# Designing a minibinder for a putative PIN family toxin from Mucilaginibacter

Target sequence: MAKTDLYIFDTNTLISAFLISGSVAFFALEKAIANGTLVFSTETFAEFEQVLFRKKFDKYFSEQERIQIIERLAHVSIFIKPLSNGSYCRDPDDDKLLNLAIDISAYCIVSGDNDLLVLHPFKNIPIIKASVFRDLFADDIKQ

Starting minibinder: DEEEDEDLKELLNILFKVFLRRLKRELKDDDDDLDEEEIEEILEEFEEKMEEFIEKILPEYTGDNVYKLNEFYNGFTEFFQEFLAKYR

Backbone model:
Amino acid sequence: MAKTDLYIFDTNTLISAFLISGSVAFFALEKAIANGTLVFSTETFAEFEQVLFRKKFDKYFSEQERIQIIERLAHVSIFIKPLSNGSYCRDPDDDKLLNLAIDISAYCIVSGDNDLLVLHPFKNIPIIKASVFRDLFADDIKQ
Amino acid sequence: DEEEDEDLKELLNILFKVFLRRLKRELKDDDDDLDEEEIEEILEEFEEKMEEFIEKILPEYTGDNVYKLNEFYNGFTEFFQEFLAKYR
Repeated sequence: MAKTDLYIFDTNTLISAFLISGSVAFFALEKAIANGTLVFSTETFAEFEQVLFRKKFDKYFSEQERIQIIERLAHVSIFIKPLSNGSYCRDPDDDKLLNLAIDISAYCIVSGDNDLLVLHPFKNIPIIKASVFRDLFADDIKQ
Repeated sequence: DEEEDEDLKELLNILFKVFLRRLKRELKDDDDDLDEEEIEEILEEFEEKMEEFIEKILPEYTGDNVYKLNEFYNGFTEFFQEFLAKYR
């Protein structure tokens, strides 16, 4: 994997990665940051922020932890103005991920959402689960 | 209305919400001398000043389609520290 590879993670995978240290999602995100670049559009980041601060997560994240997550993502990610506006899915939020992937010629989209996974490969862009993404980096040192 | 970079504005409003949350914690945690009305007045002033700050940034950005959120975060941090200095 070249360090210039661009990766897109859906919101639920990102939440899982920060929620459970040592999870599949956690290691997938760790590999993405180590081996390439995590990318948001302004739209996908707004969705992530909106979800992260929902009341249902109050028992899992303190407010300070949520602020720190936003700070960390601001530091390690690139943020792209949306250009494409195609409709491919029932859920417009899924279209935002697909349009971002087209706009940046993403290496892959990492998601557990079956509505996205059934589209694999989307315009030659893989849509794969976090476990598949993590395993692309075989024989890495555990951290 | 049509000439504003609505995507940059959305991104900056996310940072605004983050810093408003930080201010709320600072005011409630640090100073037993402030009552609820005083805290609300400080928060209202912060909101007004932050909106003005964002409105200054928007037309100055000659951006590509790529936003460097960390750089905006640093500018917001400087603004935040200058604002807090008024109340120390």

All structures and binding outcomes described here come from computational prediction, and none has been measured.

1. How does the starting binder fare with the swaps p.Glu10Gln, p.Ile14Tyr, p.Arg22Asn and p.Asn65Val? The modelled interface deteriorates sharply, and the starting design remains the incumbent. In its first helix, Glu10 lies against target Ala46, Ile14 against Phe45, Ala46 and Glu49, and Arg22 against Ile67, while loop residue Asn65 hydrogen-bonds to target Lys81, backbone to backbone. The candidate cannot be placed reliably. Tyrosine may crowd the site of Ile14, but any of the swaps could be responsible.

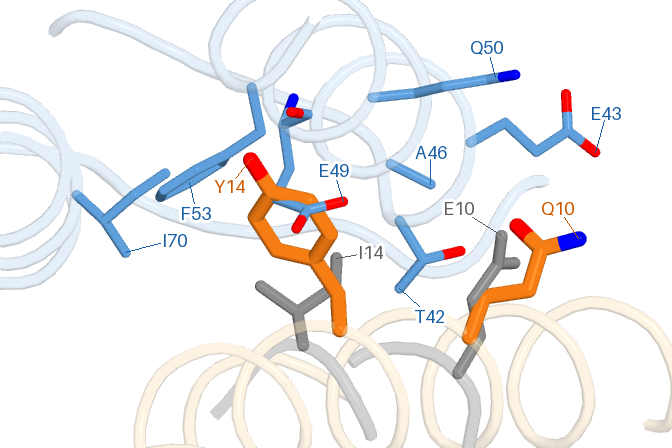
The swaps p.Ile14Tyr and p.Glu10Gln are overlaid on the incumbent's pose near target Thr42, Ala46 and Glu49, with old side chains gray, new ones orange and target residues blue. These views use one predicted model apiece and draw its polar contacts as dashes; the text follows the consensus of the predictions, so the two can differ.

2. What follows from p.Ile14Val in the first helix and p.Glu71Asp in the third? This candidate is a much poorer predicted binder. Val14 still meets target Phe45, Ala46 and Glu49, and binder position 71 makes no lasting contact either way. Elsewhere, Asp7 loses its hydrogen bond to target Thr42, and Val18 leaves target Ile67. A smaller residue at 14 may seat the helix less well, although an indirect effect of Asp71 remains possible.

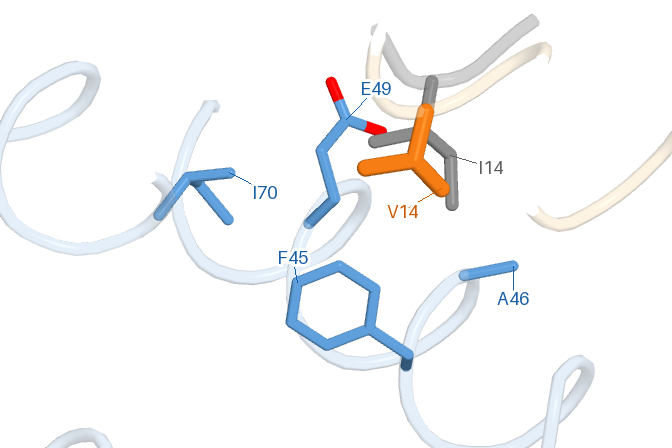
The swap p.Ile14Val is shown with target Phe45, Ala46, Glu49 and Ile70.

3. Where does the pair p.Tyr67Met and p.Leu69Ile rank? It ranks far lower, with no dependable bound arrangement. The incumbent's Tyr67 sits in a short strand, bonding to the backbone of target Phe79 and touching Thr42, Phe79 and Lys81. Its Leu69, in the third helix, meets target Phe45, Ala74 and Phe79. Losing the flat ring or moving the branch closer to the backbone could each spoil this fit.

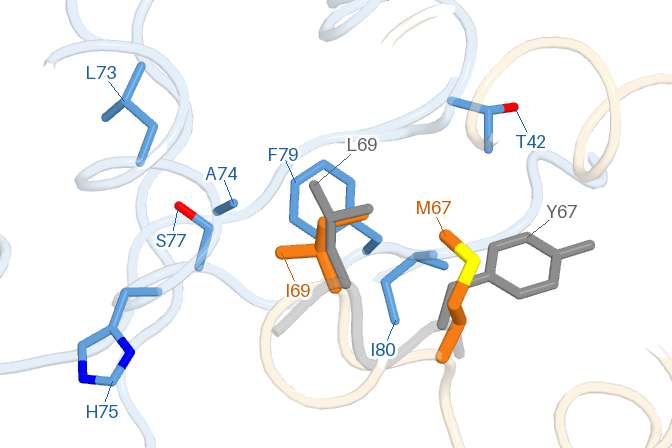
The swaps p.Tyr67Met and p.Leu69Ile appear with target Thr42, Ala74, Ser77 and Phe79.

4. What is the effect of p.Asp5Glu, p.Arg22Leu, p.Asn65Glu and p.Tyr67Lys? Together they are predicted to impair binding severely, leaving the binder's placement uncertain. Asp5 only grazes target Lys81, whereas Arg22 rests on target Ile67 and Asn65 and Tyr67 bond to the target's backbone. Lysine at 67 removes the ring and could bring positive charge near target Lys81, a plausible but unisolated cause.

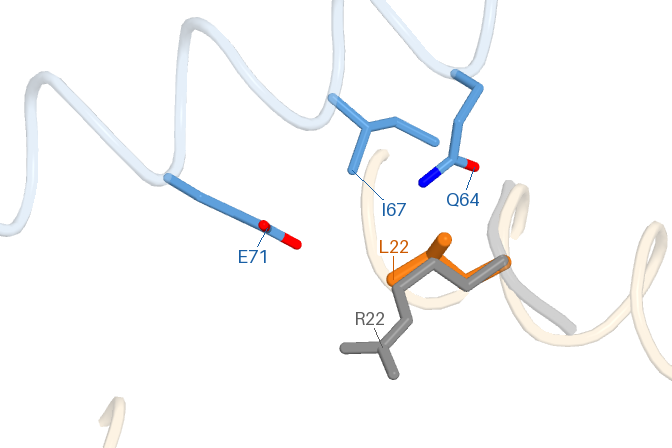
The swap p.Arg22Leu is overlaid on the incumbent's pose beside target Gln64, Ile67 and Glu71.

5. How do p.Asp7Glu and p.Leu69Met affect the complex? The candidate is predicted to bind much worse, and no trustworthy complex emerges. In the incumbent's first helix, Asp7 hydrogen-bonds to target Thr42 and also touches Lys81 and Pro82. Glutamate keeps the charge but may be too long there. Methionine simultaneously reshapes the contact with target Phe45, Ala74 and Phe79, so this pair cannot tell us which swap matters.

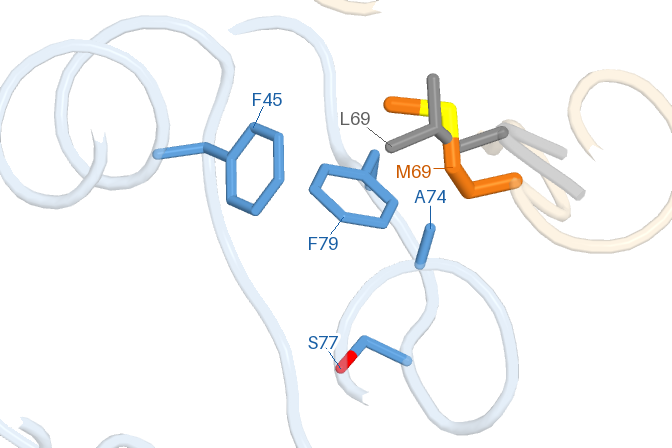
The swap p.Leu69Met is drawn with target Phe45, Ala74, Ser77 and Phe79.

6. What happens with p.Asp7Ser and p.Tyr73Trp? The modelled interface improves, and this candidate becomes the incumbent, carrying both swaps forward. Ser7 still touches target Thr42 and Lys81, but gives up the hydrogen bond and the Pro82 contact. In the third helix, Trp73 preserves tyrosine's hydrogen bond and contact with target Glu71 while extending to Ile70 and His75. The broader ring, which covers more surface while still offering a hydrogen-bond donor, is the likelier source of the gain, though neither swap is tested alone.

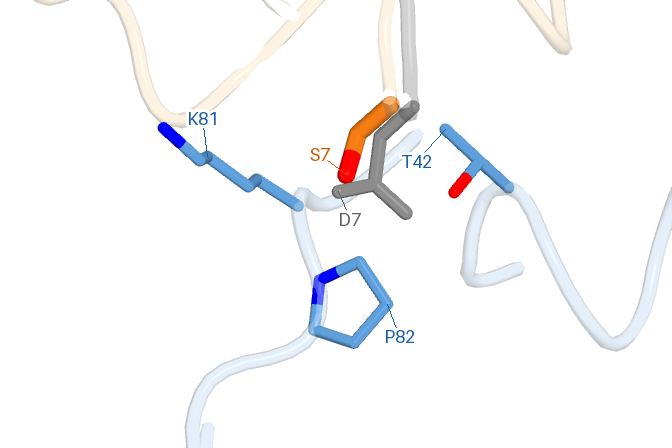
The swap p.Asp7Ser is shown beside target Thr42, Lys81 and Pro82.

7. How does the first helix respond to p.Ile14Gly and p.Lys17Tyr? The candidate ranks far lower and has no reliable docking position. Glycine removes the side chain that lies against target Phe45, Ala46 and Glu49, and it tends to destabilize helices. Tyrosine cannot reproduce the salt bridge from Lys17 to target Glu49. Either loss could contribute.

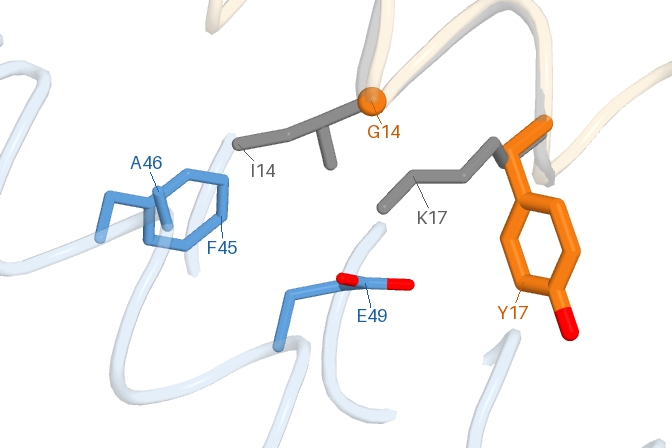
The swaps p.Ile14Gly and p.Lys17Tyr are overlaid on the incumbent's pose at target Phe45, Ala46 and Glu49.

8. What do p.Glu10Asp and p.Arg22Lys do in the same helix? Predicted binding is essentially unchanged, so the incumbent stays. The shorter Asp10 loses contact with target Ala46. Lys22 keeps arginine's contact with target Ile67 but drops the salt bridge to target Glu71 seen in the incumbent. Both lost interactions therefore seem dispensable.

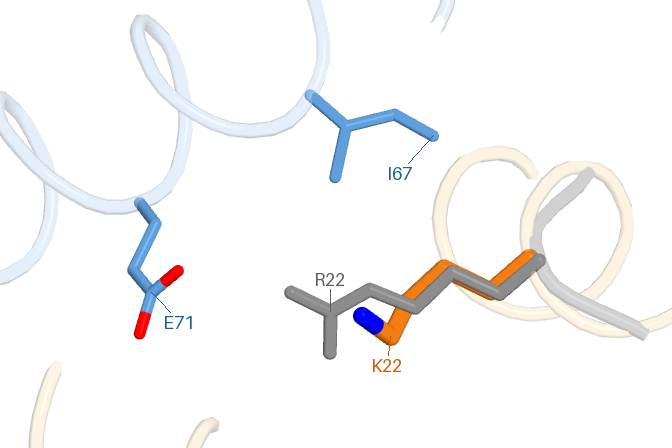
The swap p.Arg22Lys appears with target Ile67 and Glu71.

9. How does the combination p.Arg22Lys, p.Asn65Arg, p.Leu69Met and p.Asn70Ser compare with the incumbent? It is a better predicted binder and takes over, with all four swaps retained. Met69 keeps leucine's contacts, adds target Phe40, Ser77 and Ile78, and forms a backbone hydrogen bond with Ser77. Arg65 keeps the backbone bond to target Lys81 and reaches Leu83. Lys22 still meets target Ile67, and Ser70 preserves asparagine's backbone bond to target Ala74 and contact with His75. Ser7 now hydrogen-bonds to target Thr42. Flexible methionine may fill its hydrophobic site more fully, but the credit is shared. Its presence in candidate 5 suggests that the trouble there came from Glu7 or from the different surrounding residues.

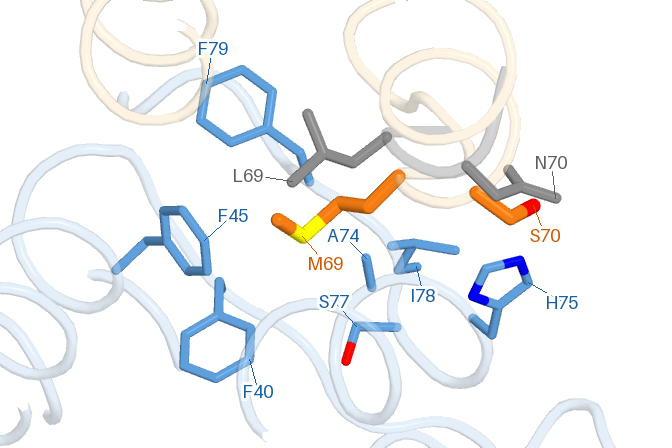
The swaps p.Leu69Met and p.Asn70Ser are shown with target Phe40, Phe45, Ala74, His75, Ser77, Ile78 and Phe79.

10. What comes of p.Leu8Phe in the first helix and p.Arg65Leu in the loop? They are predicted to impair binding greatly. Leu8 touches target Phe79, but Phe8 finds no consistent partner. Leu65 keeps the backbone bond to target Lys81 and rests against that residue instead of Leu83. Binder Leu11 and Leu15 also lose target Phe45, which suggests that the helix shifts on the hydrophobic surface.

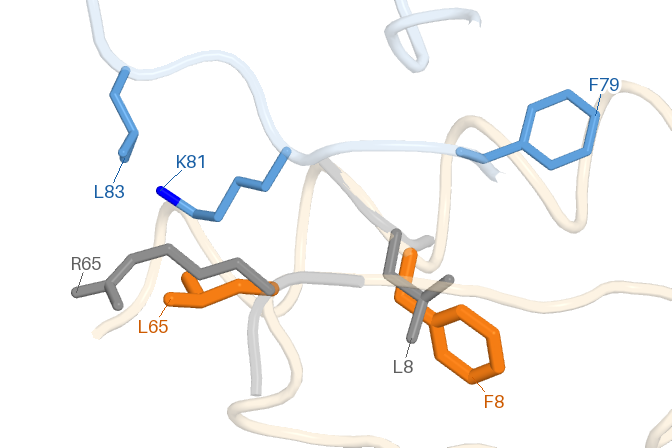
The swaps p.Arg65Leu and p.Leu8Phe are drawn with target Phe79, Lys81 and Leu83.

11. Where do p.Ser7His, p.Arg25Asn, p.Met69Gln and p.Trp73Asn leave the design? It ranks far lower, without a credible bound arrangement. In the incumbent, Ser7 hydrogen-bonds to target Thr42, and Arg25, further along the first helix, to target Gln64. Histidine is bulkier than the former and asparagine shorter than the latter. Polar amides also replace Met69 and Trp73, probably a poor match for target Phe45, Phe79 and Ile70, though the effects cannot be separated.

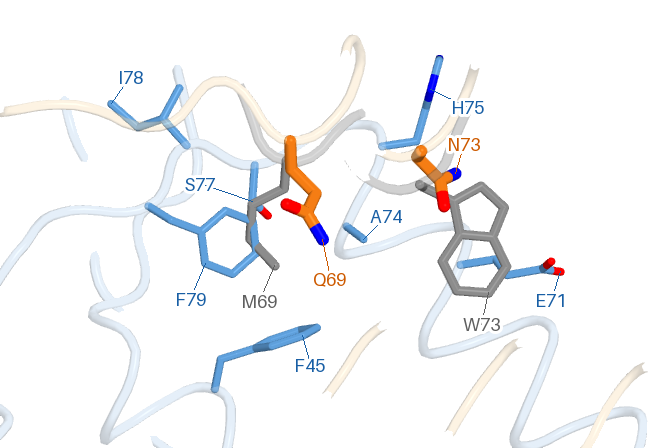
The swaps p.Met69Gln and p.Trp73Asn appear with target Phe45, Glu71, Ala74, His75 and Phe79.

12. What results from p.Glu4Lys, p.Ile14Leu, p.Lys22Asp and p.Tyr67Val? The modelled interface deteriorates badly, and the binder's position is unresolved. Glu4 only brushes target Lys81, but the other swaps alter established contacts. Leucine changes the shape presented to target Phe45, Ala46 and Glu49, aspartate puts a short acid by target Ile67, and valine removes the ring lying against target Phe79 and Lys81. No single cause stands out.

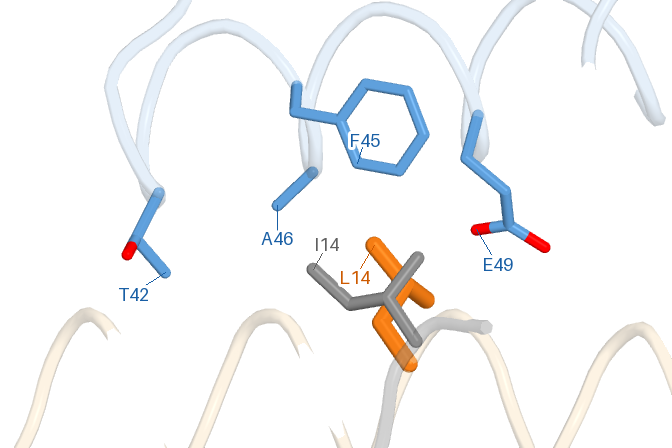
The swap p.Ile14Leu is overlaid on the incumbent's pose near target Thr42, Phe45, Ala46 and Glu49.

13. What is predicted for p.Leu11Lys in the first helix with p.Asp64Ser in the loop? The candidate is predicted to bind far worse and cannot be docked with confidence. Leu11 lies against target Phe45 and Phe79, while Asp64 hardly reaches target Lys81. Burying a charge against aromatic rings without an acidic partner is usually costly, making Lys11 the stronger suspect.

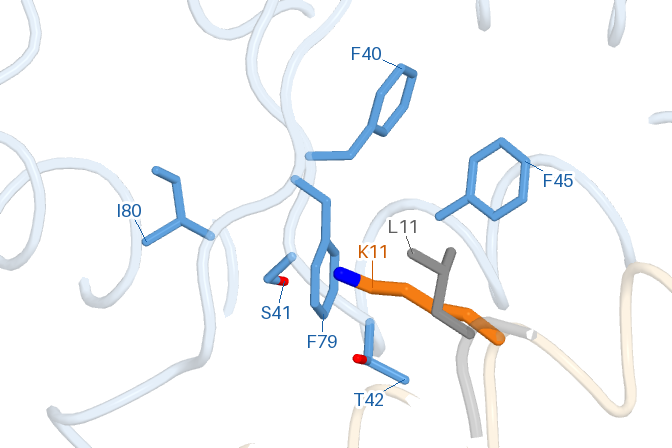
The swap p.Leu11Lys is overlaid on the incumbent's pose by target Phe40, Thr42, Phe45 and Phe79.

14. How does the binder fare with p.Glu4Leu, p.Leu11Met, p.Lys17Ile and p.Lys22Ile, all in its first helix? It is a much poorer predicted binder. Leu4 gains contact and a backbone hydrogen bond with target Lys81, Met11 retains target Phe45 and Phe79, and Ile22 retains target Ile67. However, Ile17 cannot form a salt bridge to target Glu49. Binder Arg21 pairs with that acid instead, abandoning target Glu63, and Val18 loses target Ile67. Disrupted charge pairing may outweigh the new contacts.

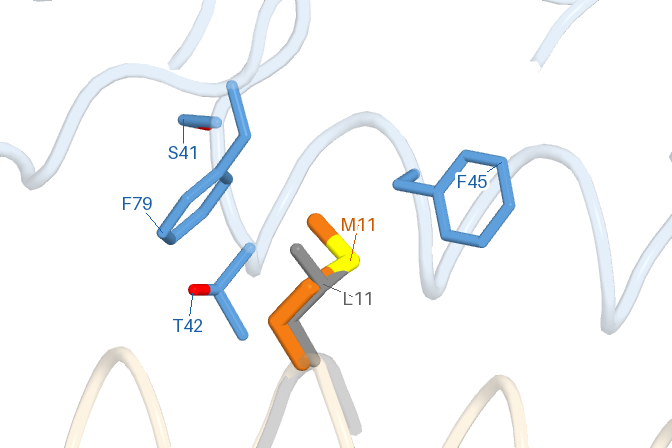
The swap p.Leu11Met is shown with target Ser41, Thr42, Phe45 and Phe79.

15. What difference do p.Leu11Phe and p.Arg65Gln make? The candidate ranks about level with the incumbent, and neither swap is kept. Phe11 meets target Phe45 and Phe79 as leucine does, suggesting room for a larger nonpolar group. Gln65 maintains the backbone bond to target Lys81 and the contact with Leu83, so positive charge appears unnecessary at this position.

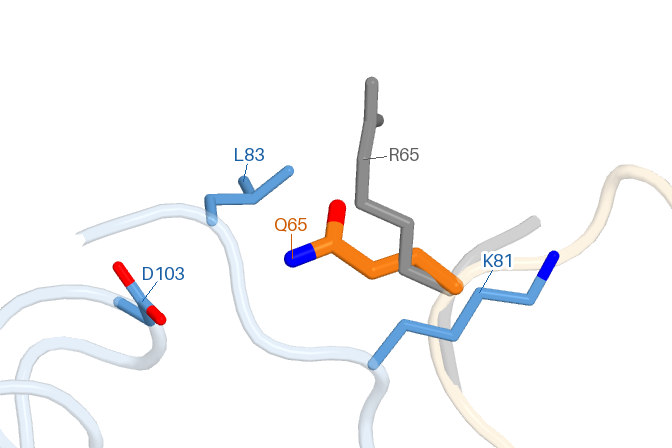
The swap p.Arg65Gln is drawn with target Lys81, Leu83 and Asp103.

16. What is the outcome of p.Arg21Ala, p.Lys22Glu, p.Arg25Gln and p.Lys68Glu? The modelled interface deteriorates steeply, with no clear placement for the binder. Alanine cannot replace Arg21's contact with target Phe53 or its salt bridge to Glu63. Lys22 and Arg25 otherwise meet target Ile67 and Gln64, while strand residue Lys68 only skims target Ser77 and Ile78. Every swap removes a positive charge, which probably suits the target helix bearing Glu63 and Glu71 poorly.

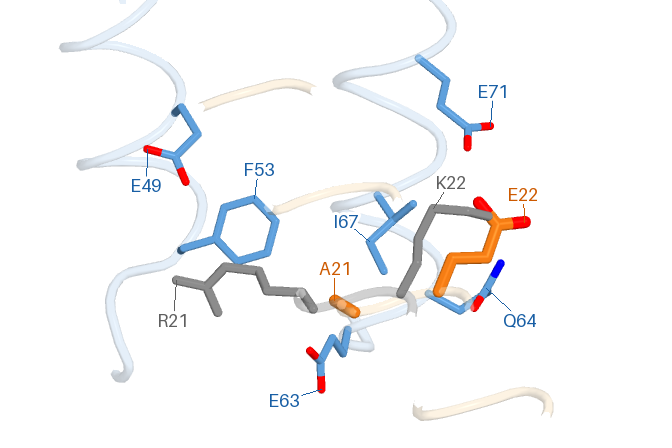
The swaps p.Arg21Ala and p.Lys22Glu appear with target Phe53, Glu63, Gln64, Ile67 and Glu71.

17. How do p.Leu15Ala and p.Arg25Thr in the first helix compare with the incumbent? They are predicted to impair binding heavily. Ala15 loses leucine's contact with target Phe45, and Thr25 loses arginine's hydrogen bond to target Gln64, scarcely reaching that helix. Binder Leu11 also leaves target Phe45, and Ser7 stops hydrogen-bonding to target Thr42. A new salt bridge from Lys22 to target Glu71 does not compensate, and the shortened side chains seem to loosen the helix along its length.

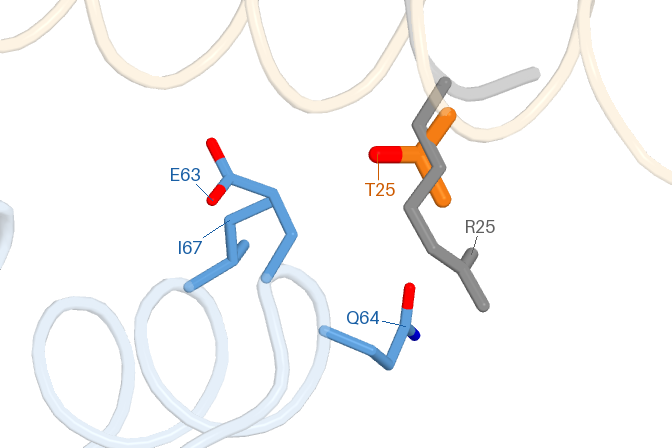
The swap p.Arg25Thr is shown beside target Glu63, Gln64 and Ile67.

The best design overall is candidate 9, which ranks higher than the start and has a confidently predicted interface. It carries p.Asp7Ser, p.Arg22Lys, p.Asn65Arg, p.Leu69Met, p.Asn70Ser and p.Tyr73Trp.

Final sequence: DEEEDESLKELLNILFKVFLRKLKRELKDDDDDLDEEEIEEILEEFEEKMEEFIEKILPEYTGDRVYKMSEFWNGFTEFFQEFLAKYR

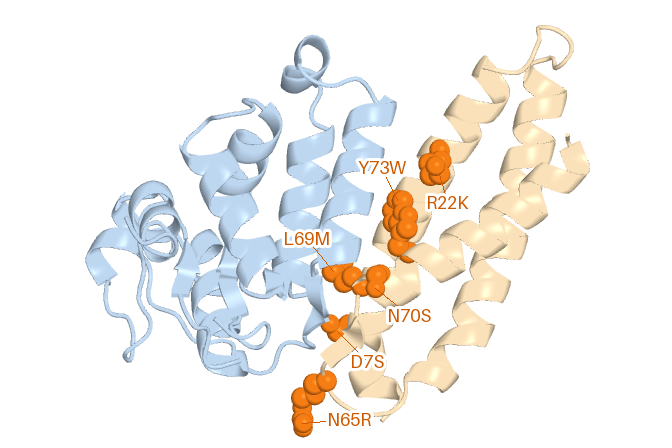
The whole final complex shows the target in pale blue, the binder in pale orange and side chains that differ from the start as orange spheres.

The predictions favor close nonpolar coverage of target Phe45 and Phe79, supplied by binder Leu8, leucine or phenylalanine at 11, Ile14, Leu15 and Met69. They also favor backbone pairing along target Ser77 to Lys81, with tyrosine at binder position 67 and a long polar residue, arginine or glutamine, at 65. A small serine at binder position 7 suits target Thr42, and a broad Trp73 suits target Ile70, Glu71 and His75. Along the first helix, the preferred designs keep long basic side chains: Lys17 for target Glu49, Arg21 for Glu63, lysine or arginine at 22 for Ile67, and Arg25 for Gln64.

The predictions argue against putting charged, polar or undersized residues on the hydrophobic patch, removing those basic side chains, or replacing binder Ile14 or Tyr67, even conservatively. Because every candidate combines swaps, these preferences rest on recurring patterns and modelled contacts, and remain inferences for any single position.